The target is a PqqD family protein from Methanothrix.

Target sequence: MDTKETIHKCSNIKRRDTGSHLILFSLDTGMLLEFNFTAKFIWDICDGRTVEDIQALYAQEFEIGMDDAKSDVEDIIQILKTKGYVS

Starting nanobody, numbered sequentially along the chain: QVQLQESGGGLVMTGGSLRLSCAVSGRTSRISAVAWFRQAPGKEREFVSGMIWLYGTTYSADSVKDRFTISRDKTKNTVYLQMNSLKPEDTAVYYCAAEVPARIFSIYSPEAYDYWGQGTQVTVSS

In silico complex, binder last:
Amino acid sequence: MDTKETIHKCSNIKRRDTGSHLILFSLDTGMLLEFNFTAKFIWDICDGRTVEDIQALYAQEFEIGMDDAKSDVEDIIQILKTKGYVS
Amino acid sequence: QVQLQESGGGLVMTGGSLRLSCAVSGRTSRISAVAWFRQAPGKEREFVSGMIWLYGTTYSADSVKDRFTISRDKTKNTVYLQMNSLKPEDTAVYYCAAEVPARIFSIYSPEAYDYWGQGTQVTVSS
């Protein structure tokens, strides 16, 4: 994954935030995804940031080592790209 | 890399109280949340109550939210489930479980949890 590429949220995503987790519904695909608290953070900060910046913010917020943070963020961003939630 | 050990189960009369403990050890940086599940005989495991590990925010099933309280001792890596006003339908094996960070899964589903304790039996008699 190109970690210098900037991530942009797609339009037509409906959001429900319960405080402890997040639900996203794509109006374009009809798909629903449920995010745990840390995945919710990645979604909430990703728009307009590079993958590298998302990884740094995520690692700092949750006191996660950078190797784990890179893997965690790349996994989430790849899912969101594949399913049409980000570009 | 994360180990969980439940304790505090036992026999209690209807209307009574019991406090369960979950000792958490290992690599706590790989914990997003700790939750209690329970499984009654012949039933699927069901979510009871959970806590966001770093922030302490709690979330509970509607059926228990007025009677059960999840908490954590900040000086220990121990999570508690205080169970009050116990009913026979609360009889089950109670499991402590830990969820890793960055999951796209329902936090109410057992499949979202990567580490499990062995369980502790709670029996509520009439």

The structures and binding effects described here may be plausible, but all are computed and none is measured.

## Design 1: CDR2 and CDR3

Q: With L54H, Y55L, F105S and S106R, is the nanobody predicted to bind less well than the starting design?

A: No, better, and this becomes the current lead. In CDR2, H54 keeps leucine's packing against target F62 and adds a hydrogen bond to its backbone. L55 still lies against target F37 but loses tyrosine's hydrogen bond to target E61. In CDR3, S105 preserves the backbone pairing with target E34, which needs no aromatic ring, while R106 rests against E34 where serine made a hydrogen bond. Binder S32 also gains a hydrogen bond to target T38. No single swap can take the credit.

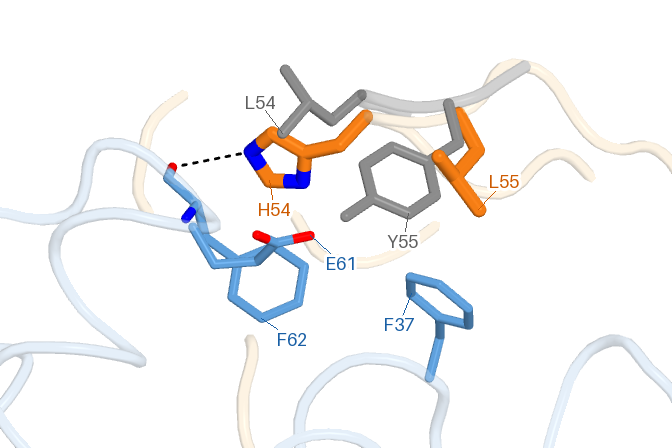
L54H and Y55L near target F37, E61 and F62, with old side chains gray, new ones orange and target residues blue. Here and below, any dashes link polar atoms that lie close in one sampled model; the discussion ignores those that don't recur across predictions.

## Design 2: position 104

Q: What does I104P do to predicted affinity?

A: It reduces it sharply, and the model finds no reliable complex. In the lead, CDR3's I104 sits against the target's hydrophobic L33, F35, I76 and I79. Proline has less reach and restricts the backbone, so it may disturb both this packing and the neighbouring backbone hydrogen bonds.

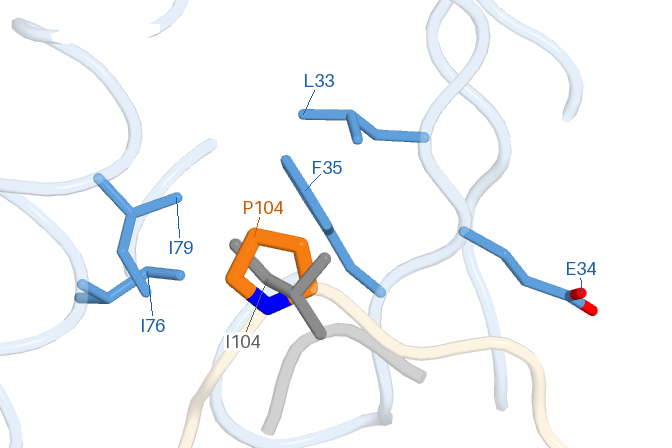
I104P beside target L33, E34, F35, I76 and I79.

## Design 3: CDR1 and CDR3

Q: Do R30A, E99L, A102L and R103M make the binder stickier in the model?

A: No, far less sticky, with no dependable binding position. Alanine cannot make R30's salt bridge to target D72, and leucine cannot replace E99's hydrogen bond to target N36. A102L adds bulk near target T38 and I76, while R103M alters a residue whose backbone bonds to N36. Any of these could contribute.

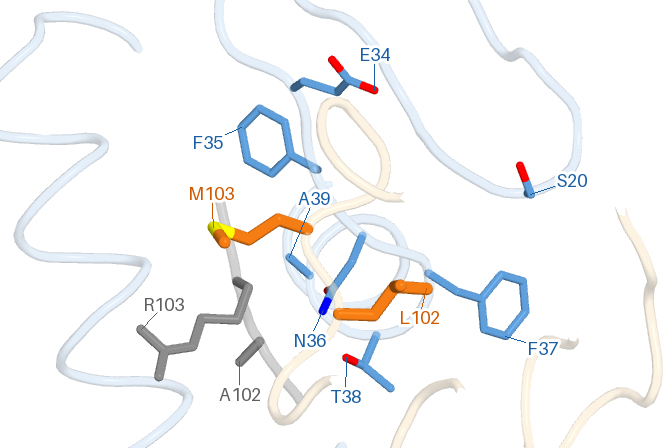
A102L and R103M overlaid on the lead's pose, near target S20 and E34 through A39.

## Design 4: position 30

Q: Is the R30H variant expected to bind less well than the current lead?

A: Yes, much less well, and its placement is uncertain. R30, in CDR1, lies against target D68 and forms a salt bridge with target D72. Histidine is shorter and mostly uncharged, so it may fail to replace that attraction with the loops as they stand in this lead.

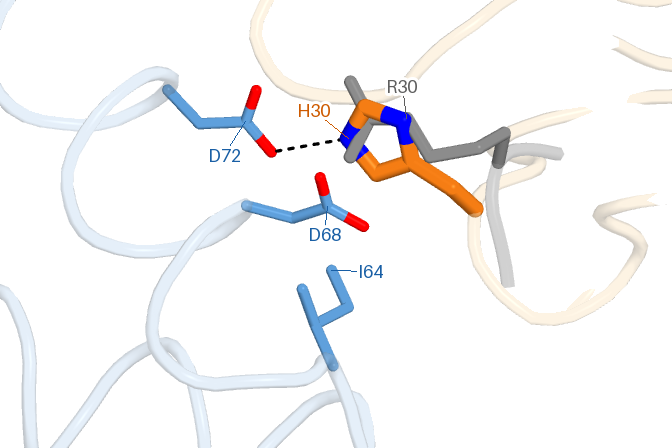
R30H with target I64, D68 and D72.

## Design 5: CDR1 and CDR3

Q: How do S32A, S105N, I107L and Y108V affect computed affinity?

A: They lower it greatly. A32 lacks the hydroxyl that bonded to target T38. L107 keeps contact with target H21 but not N36, and V108 loses tyrosine's hold on H21. N105 retains the backbone pairing with target E34, but binder E99 loses its hydrogen bond to N36. These losses may add up.

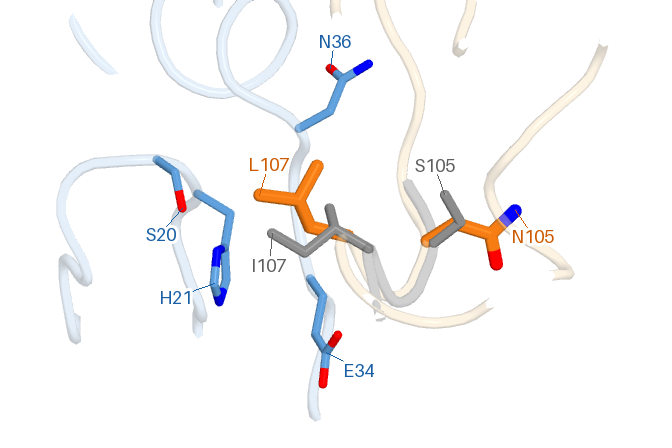
I107L and S105N near target S20, H21, E34 and N36.

## Design 6: position 101

Q: Should P101G make the binder stickier, going by the prediction?

A: Yes, stickier, and it becomes the current lead. Proline packed against target T38 and I64. Glycine gives that up but makes a backbone hydrogen bond to target N36, in place of one from binder V100. Next door, binder A102 trades a hydrogen bond to T38 for packing against target T38 and A39, and binder S32 shifts its bond from T38 to N36. Glycine's flexibility and lack of a side chain probably let CDR3 settle more closely.

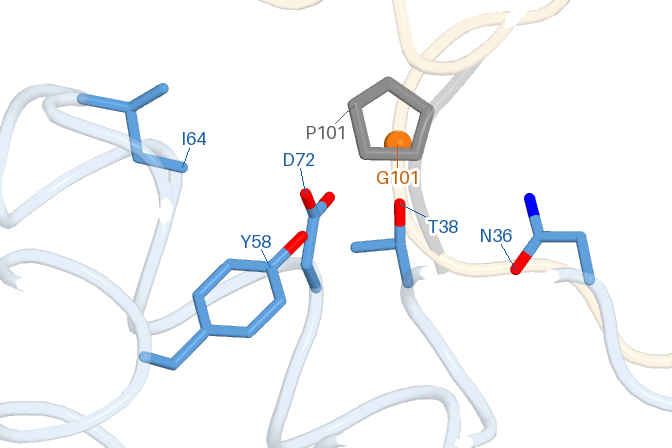
P101G among target N36, T38, Y58, I64 and D72.

## Design 7: CDR1 and CDR3

Q: Does the model have R30Y, G101L, R103T and R106N binding less well than the lead?

A: Yes, far less well, with no convincing complex. Tyrosine cannot make R30's salt bridges to target D68 and D72. Leucine and threonine alter two residues that bond to target N36, whereas R106 was only grazing target E34. Lost charge and crowding at 101 are plausible causes, but cannot be separated.

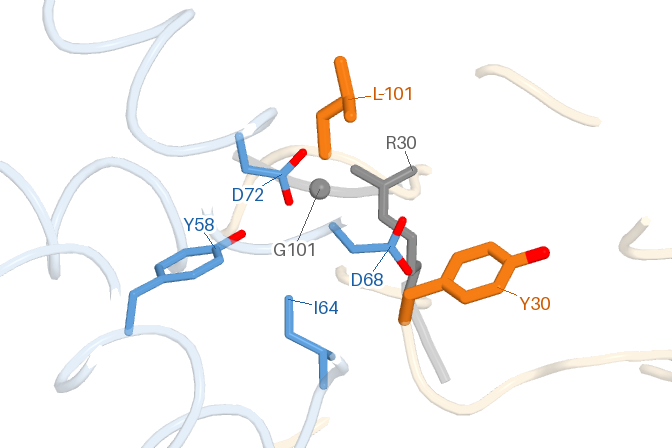
G101L and R30Y overlaid on the lead's pose, near target Y58, I64, D68 and D72.

## Design 8: position 103

Q: Forgive a basic question, but what does R103L do to modelled affinity?

A: It cuts it severely, leaving no trustworthy arrangement. R103 packs against target N36 and hydrogen-bonds to it through the backbone. Leucine could in principle keep those bonds, so the contacts do not fully explain this. Arginine may help shape the loop or complement the target's acidic surface.

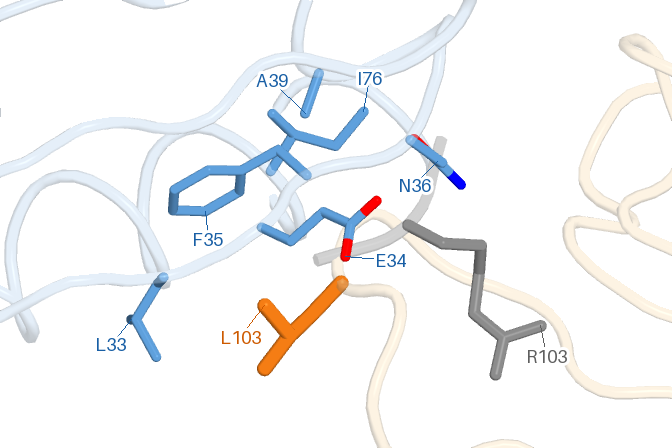
R103L near target L33 through N36, A39 and I76.

## Design 9: all three CDRs

Q: Are R30H, T57S and Y108D predicted to make the binder stickier?

A: Yes, and this is now the current lead. H30 replaces arginine's salt bridges with a hydrogen bond to target D72 and packing against target I64, D68 and D72. Positions 57 and 108 make no lasting target contact before or after. New hydrogen bonds link binder Y59 to target G19, binder G101 to target T38, and binder A102 to target Y58, though binder S32 loses its bond to target N36.

R30H alone fared badly in design 4. The difference may come from the glycine now at 101 or from the accompanying swaps, so histidine cannot be credited alone.

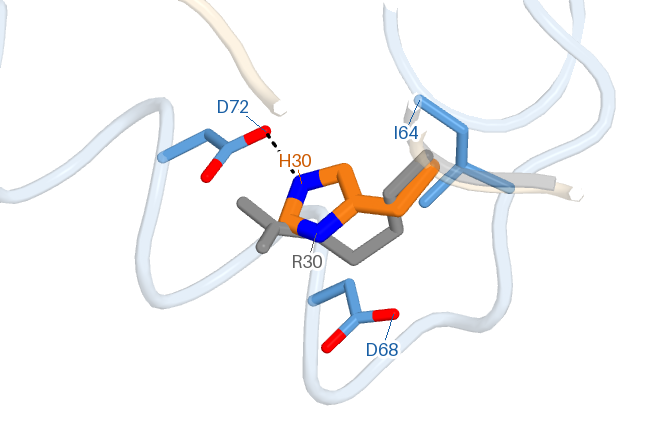
R30H beside target I64, D68 and D72.

## Design 10: all three CDRs

Q: With S32G, I52V, Y59N and E99K, is predicted binding weaker than the lead's?

A: Yes, much weaker, and the model cannot place the binder reliably. S32 was only brushing the target, but valine shortens the side chain against target F37, and asparagine removes the ring lying on target G19 and S20. E99K reverses the charge of a residue that hydrogen-bonds to target N36. The individual costs are unknown.

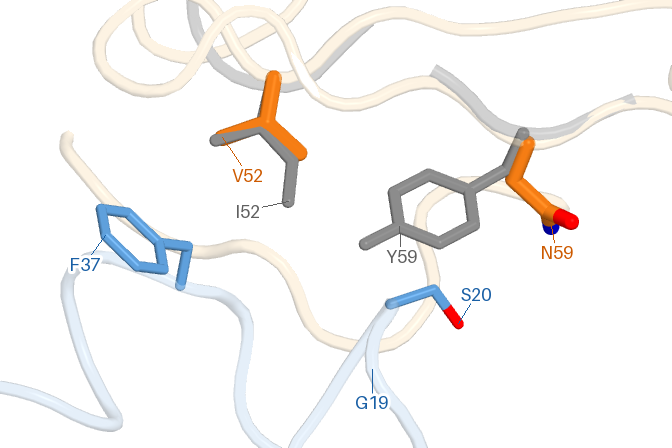
I52V and Y59N overlaid on the lead's pose, with target G19, S20 and F37.

## Design 11: position 104

Q: What happens to expected affinity with I104T?

A: It stays about the same, and the lead is retained. Threonine keeps contact with target F35 and I79 but loses L33 and I76, and binder A102's bond to target Y58 disappears. Threonine branches like isoleucine and, unlike proline, suits an extended backbone. That shape may matter more than filling the whole hydrophobic patch.

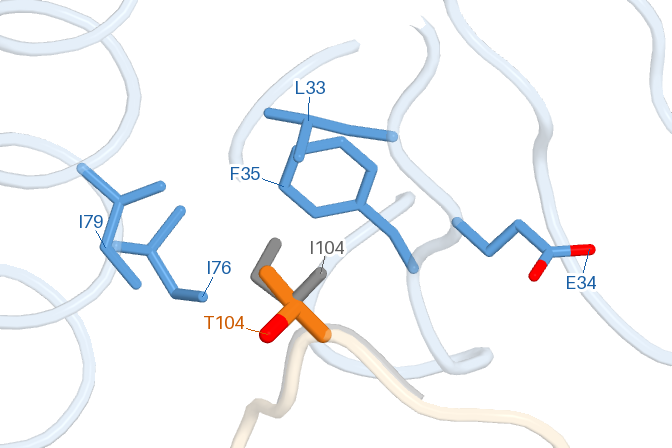
I104T with target L33, E34, F35, I76 and I79.

## Design 12: all three CDRs

Q: Do R27K, I52M and G101E give a stickier binder in the calculation?

A: No, a far less sticky one, with no settled position. Lysine keeps the charge R27 uses to pair with target D68, and methionine remains hydrophobic beside target F37. G101E is the likeliest problem, since it brings bulk and negative charge near target D72, though it is not tested alone.

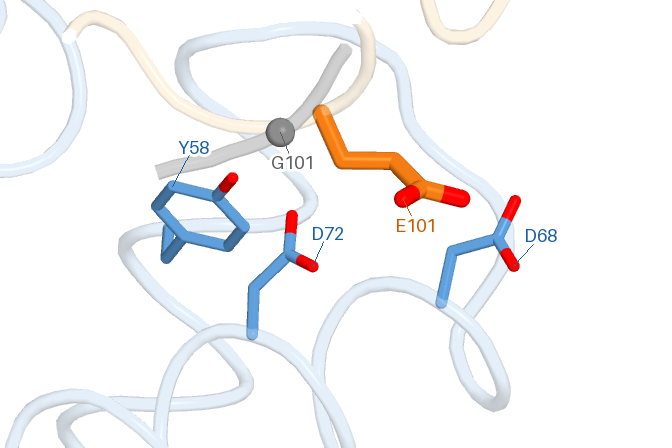
G101E overlaid on the lead's pose, near target Y58, D68 and D72.

## Design 13: CDR1 and CDR3

Q: Is a variant with R27Q, I104L and S105R predicted to bind less well than the lead?

A: Yes, less well. Neutral Q27 loses the salt bridge to target D68. L104 keeps target F35, I76 and I79 but not L33, and binder A102 loses its bond to target Y58. R105 preserves the backbone pairing with target E34 and N36. Design 11 tolerated similar losses around 102 and 104, which casts suspicion on the missing salt bridge without proving it responsible.

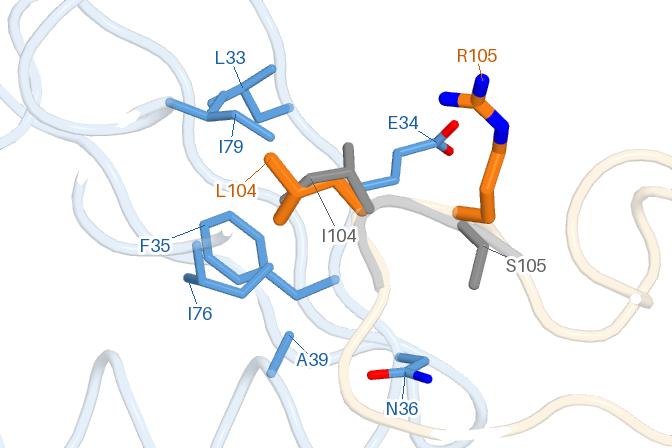
I104L and S105R near target L33 through N36, A39, I76 and I79.

## Design 14: position 102

Q: What does A102L do to computed affinity?

A: It reduces it drastically, and no credible complex emerges. A102 nestles among target T38, A39, Y58 and I76, with its backbone bonded to target Y58 and D72. The space apparently fits a methyl group but not leucine, which could also explain design 3.

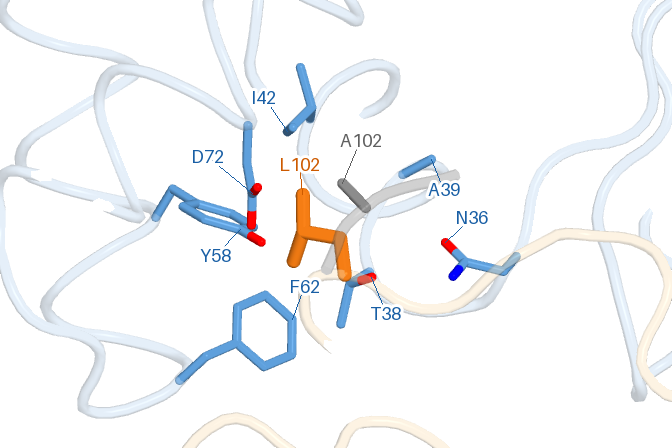
A102L overlaid on the lead's pose, among target N36, T38, A39, I42, Y58, F62 and D72.

## Design 15: position 27

Q: Does R27K make the modelled binder stickier?

A: No, about equally sticky, so the lead stands. Lysine forms the same salt bridge to target D68 as arginine. This CDR1 position seems to need a long, positively charged side chain, and either will serve.

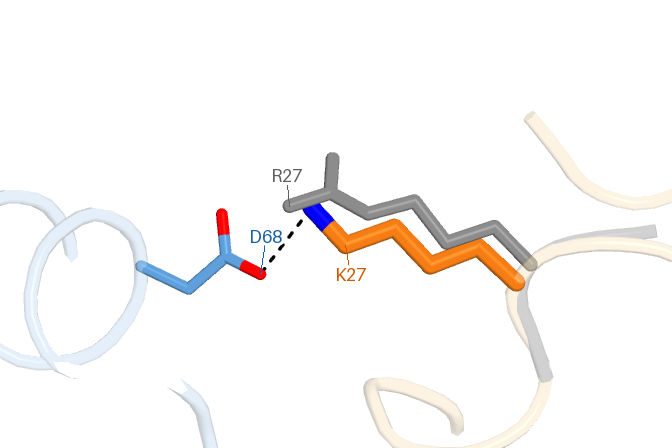
R27K and target D68.

## Design 16: position 101

Q: Is G101Y expected to bind less well than the lead?

A: Yes, far less well, with no secure placement. G101 brings its backbone close enough to bond to target N36 and T38. A large ring near target Y58 and D72 probably obstructs that approach.

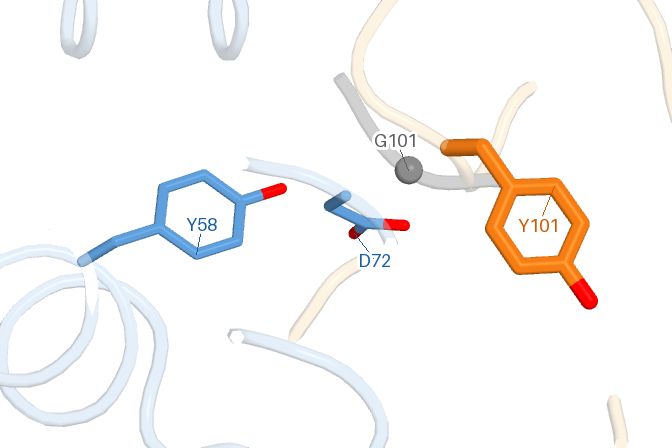
G101Y near target Y58 and D72.

## Design 17: all three CDRs

Q: Where do R27H, H54M, E99L and R103T leave predicted affinity?

A: Much lower, and the binding position is unresolved. Histidine is a poor substitute in R27's salt bridge to target D68, and methionine replaces the ring against target F62. E99L and R103T both alter partners of target N36. Since replacing R103 alone was costly in design 8, it is one suspect among several.

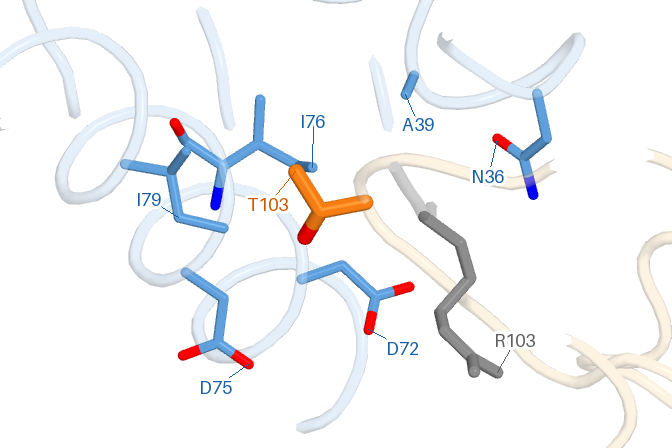
R103T overlaid on the lead's pose, near target N36, A39, D72, D75, I76 and I79.

## Design 18: CDR1 and CDR3

Q: Would S29H, G101T and R106Y make the binder stickier, as modelled?

A: No, far less sticky, with no reliable fit. S29 only skims target F62 and I64, but tyrosine cannot form the salt bridge R106 now makes with target E34. Threonine adds a branched side chain at the snug 101 position. Either change could matter.

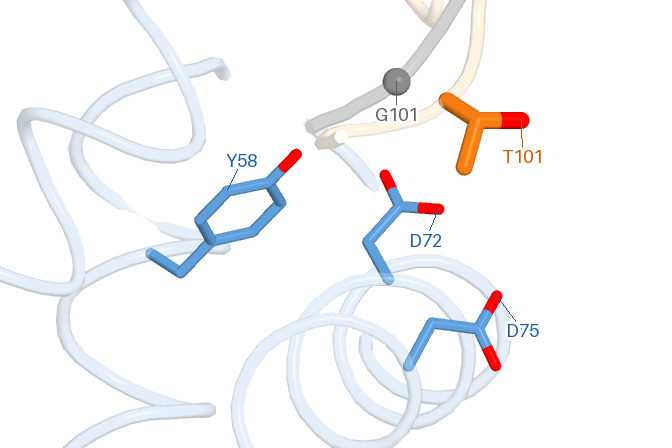
G101T near target Y58, D72 and D75.

## What the predictions favor

The best overall is design 9, predicted to bind far better than the start, with a confidently modelled interface. It carries R30H, L54H, Y55L, T57S, P101G, F105S, S106R and Y108D.

Final sequence: QVQLQESGGGLVMTGGSLRLSCAVSGRTSHISAVAWFRQAPGKEREFVSGMIWHLGSTYSADSVKDRFTISRDKTKNTVYLQMNSLKPEDTAVYYCAAEVGARISRIDSPEAYDYWGQGTQVTVSS

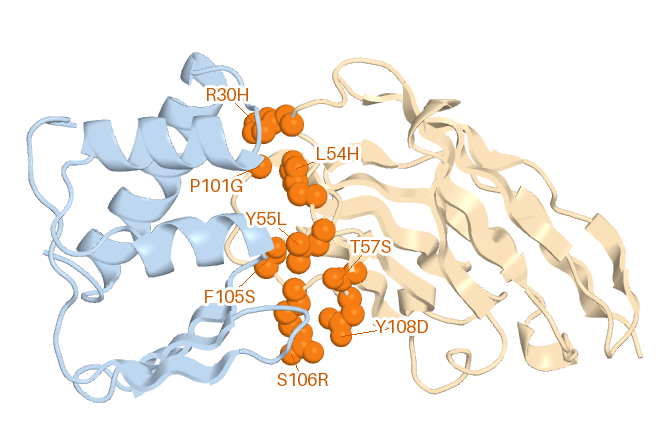
The final complex, with the target pale blue, the binder pale orange and side chains that differ from the start as orange spheres.

The predictions favor a CDR3 whose backbone pairs with target E34 and N36, supported by binder E99 and R103. Glycine at 101 and alanine at 102 suit the tight space by target T38 and Y58. Position 104 takes isoleucine or threonine against target F35 and I79, while 105 contributes mainly through its backbone.

Around this core, the favored binder offers arginine or lysine at 27 for target D68 and arginine at 106 for target E34. Histidine at 30 suits target D72, but only in the right surroundings. In CDR2, I52 and L55 cover target F37, H54 meets target F62, and Y59 lies on target G19 and S20.

The models argue against bulk at 101 or 102, proline at 104 and leucine at 103. Removing the positive charge at 27 or the glutamate at 99 also looks risky, though that evidence comes only from combined swaps.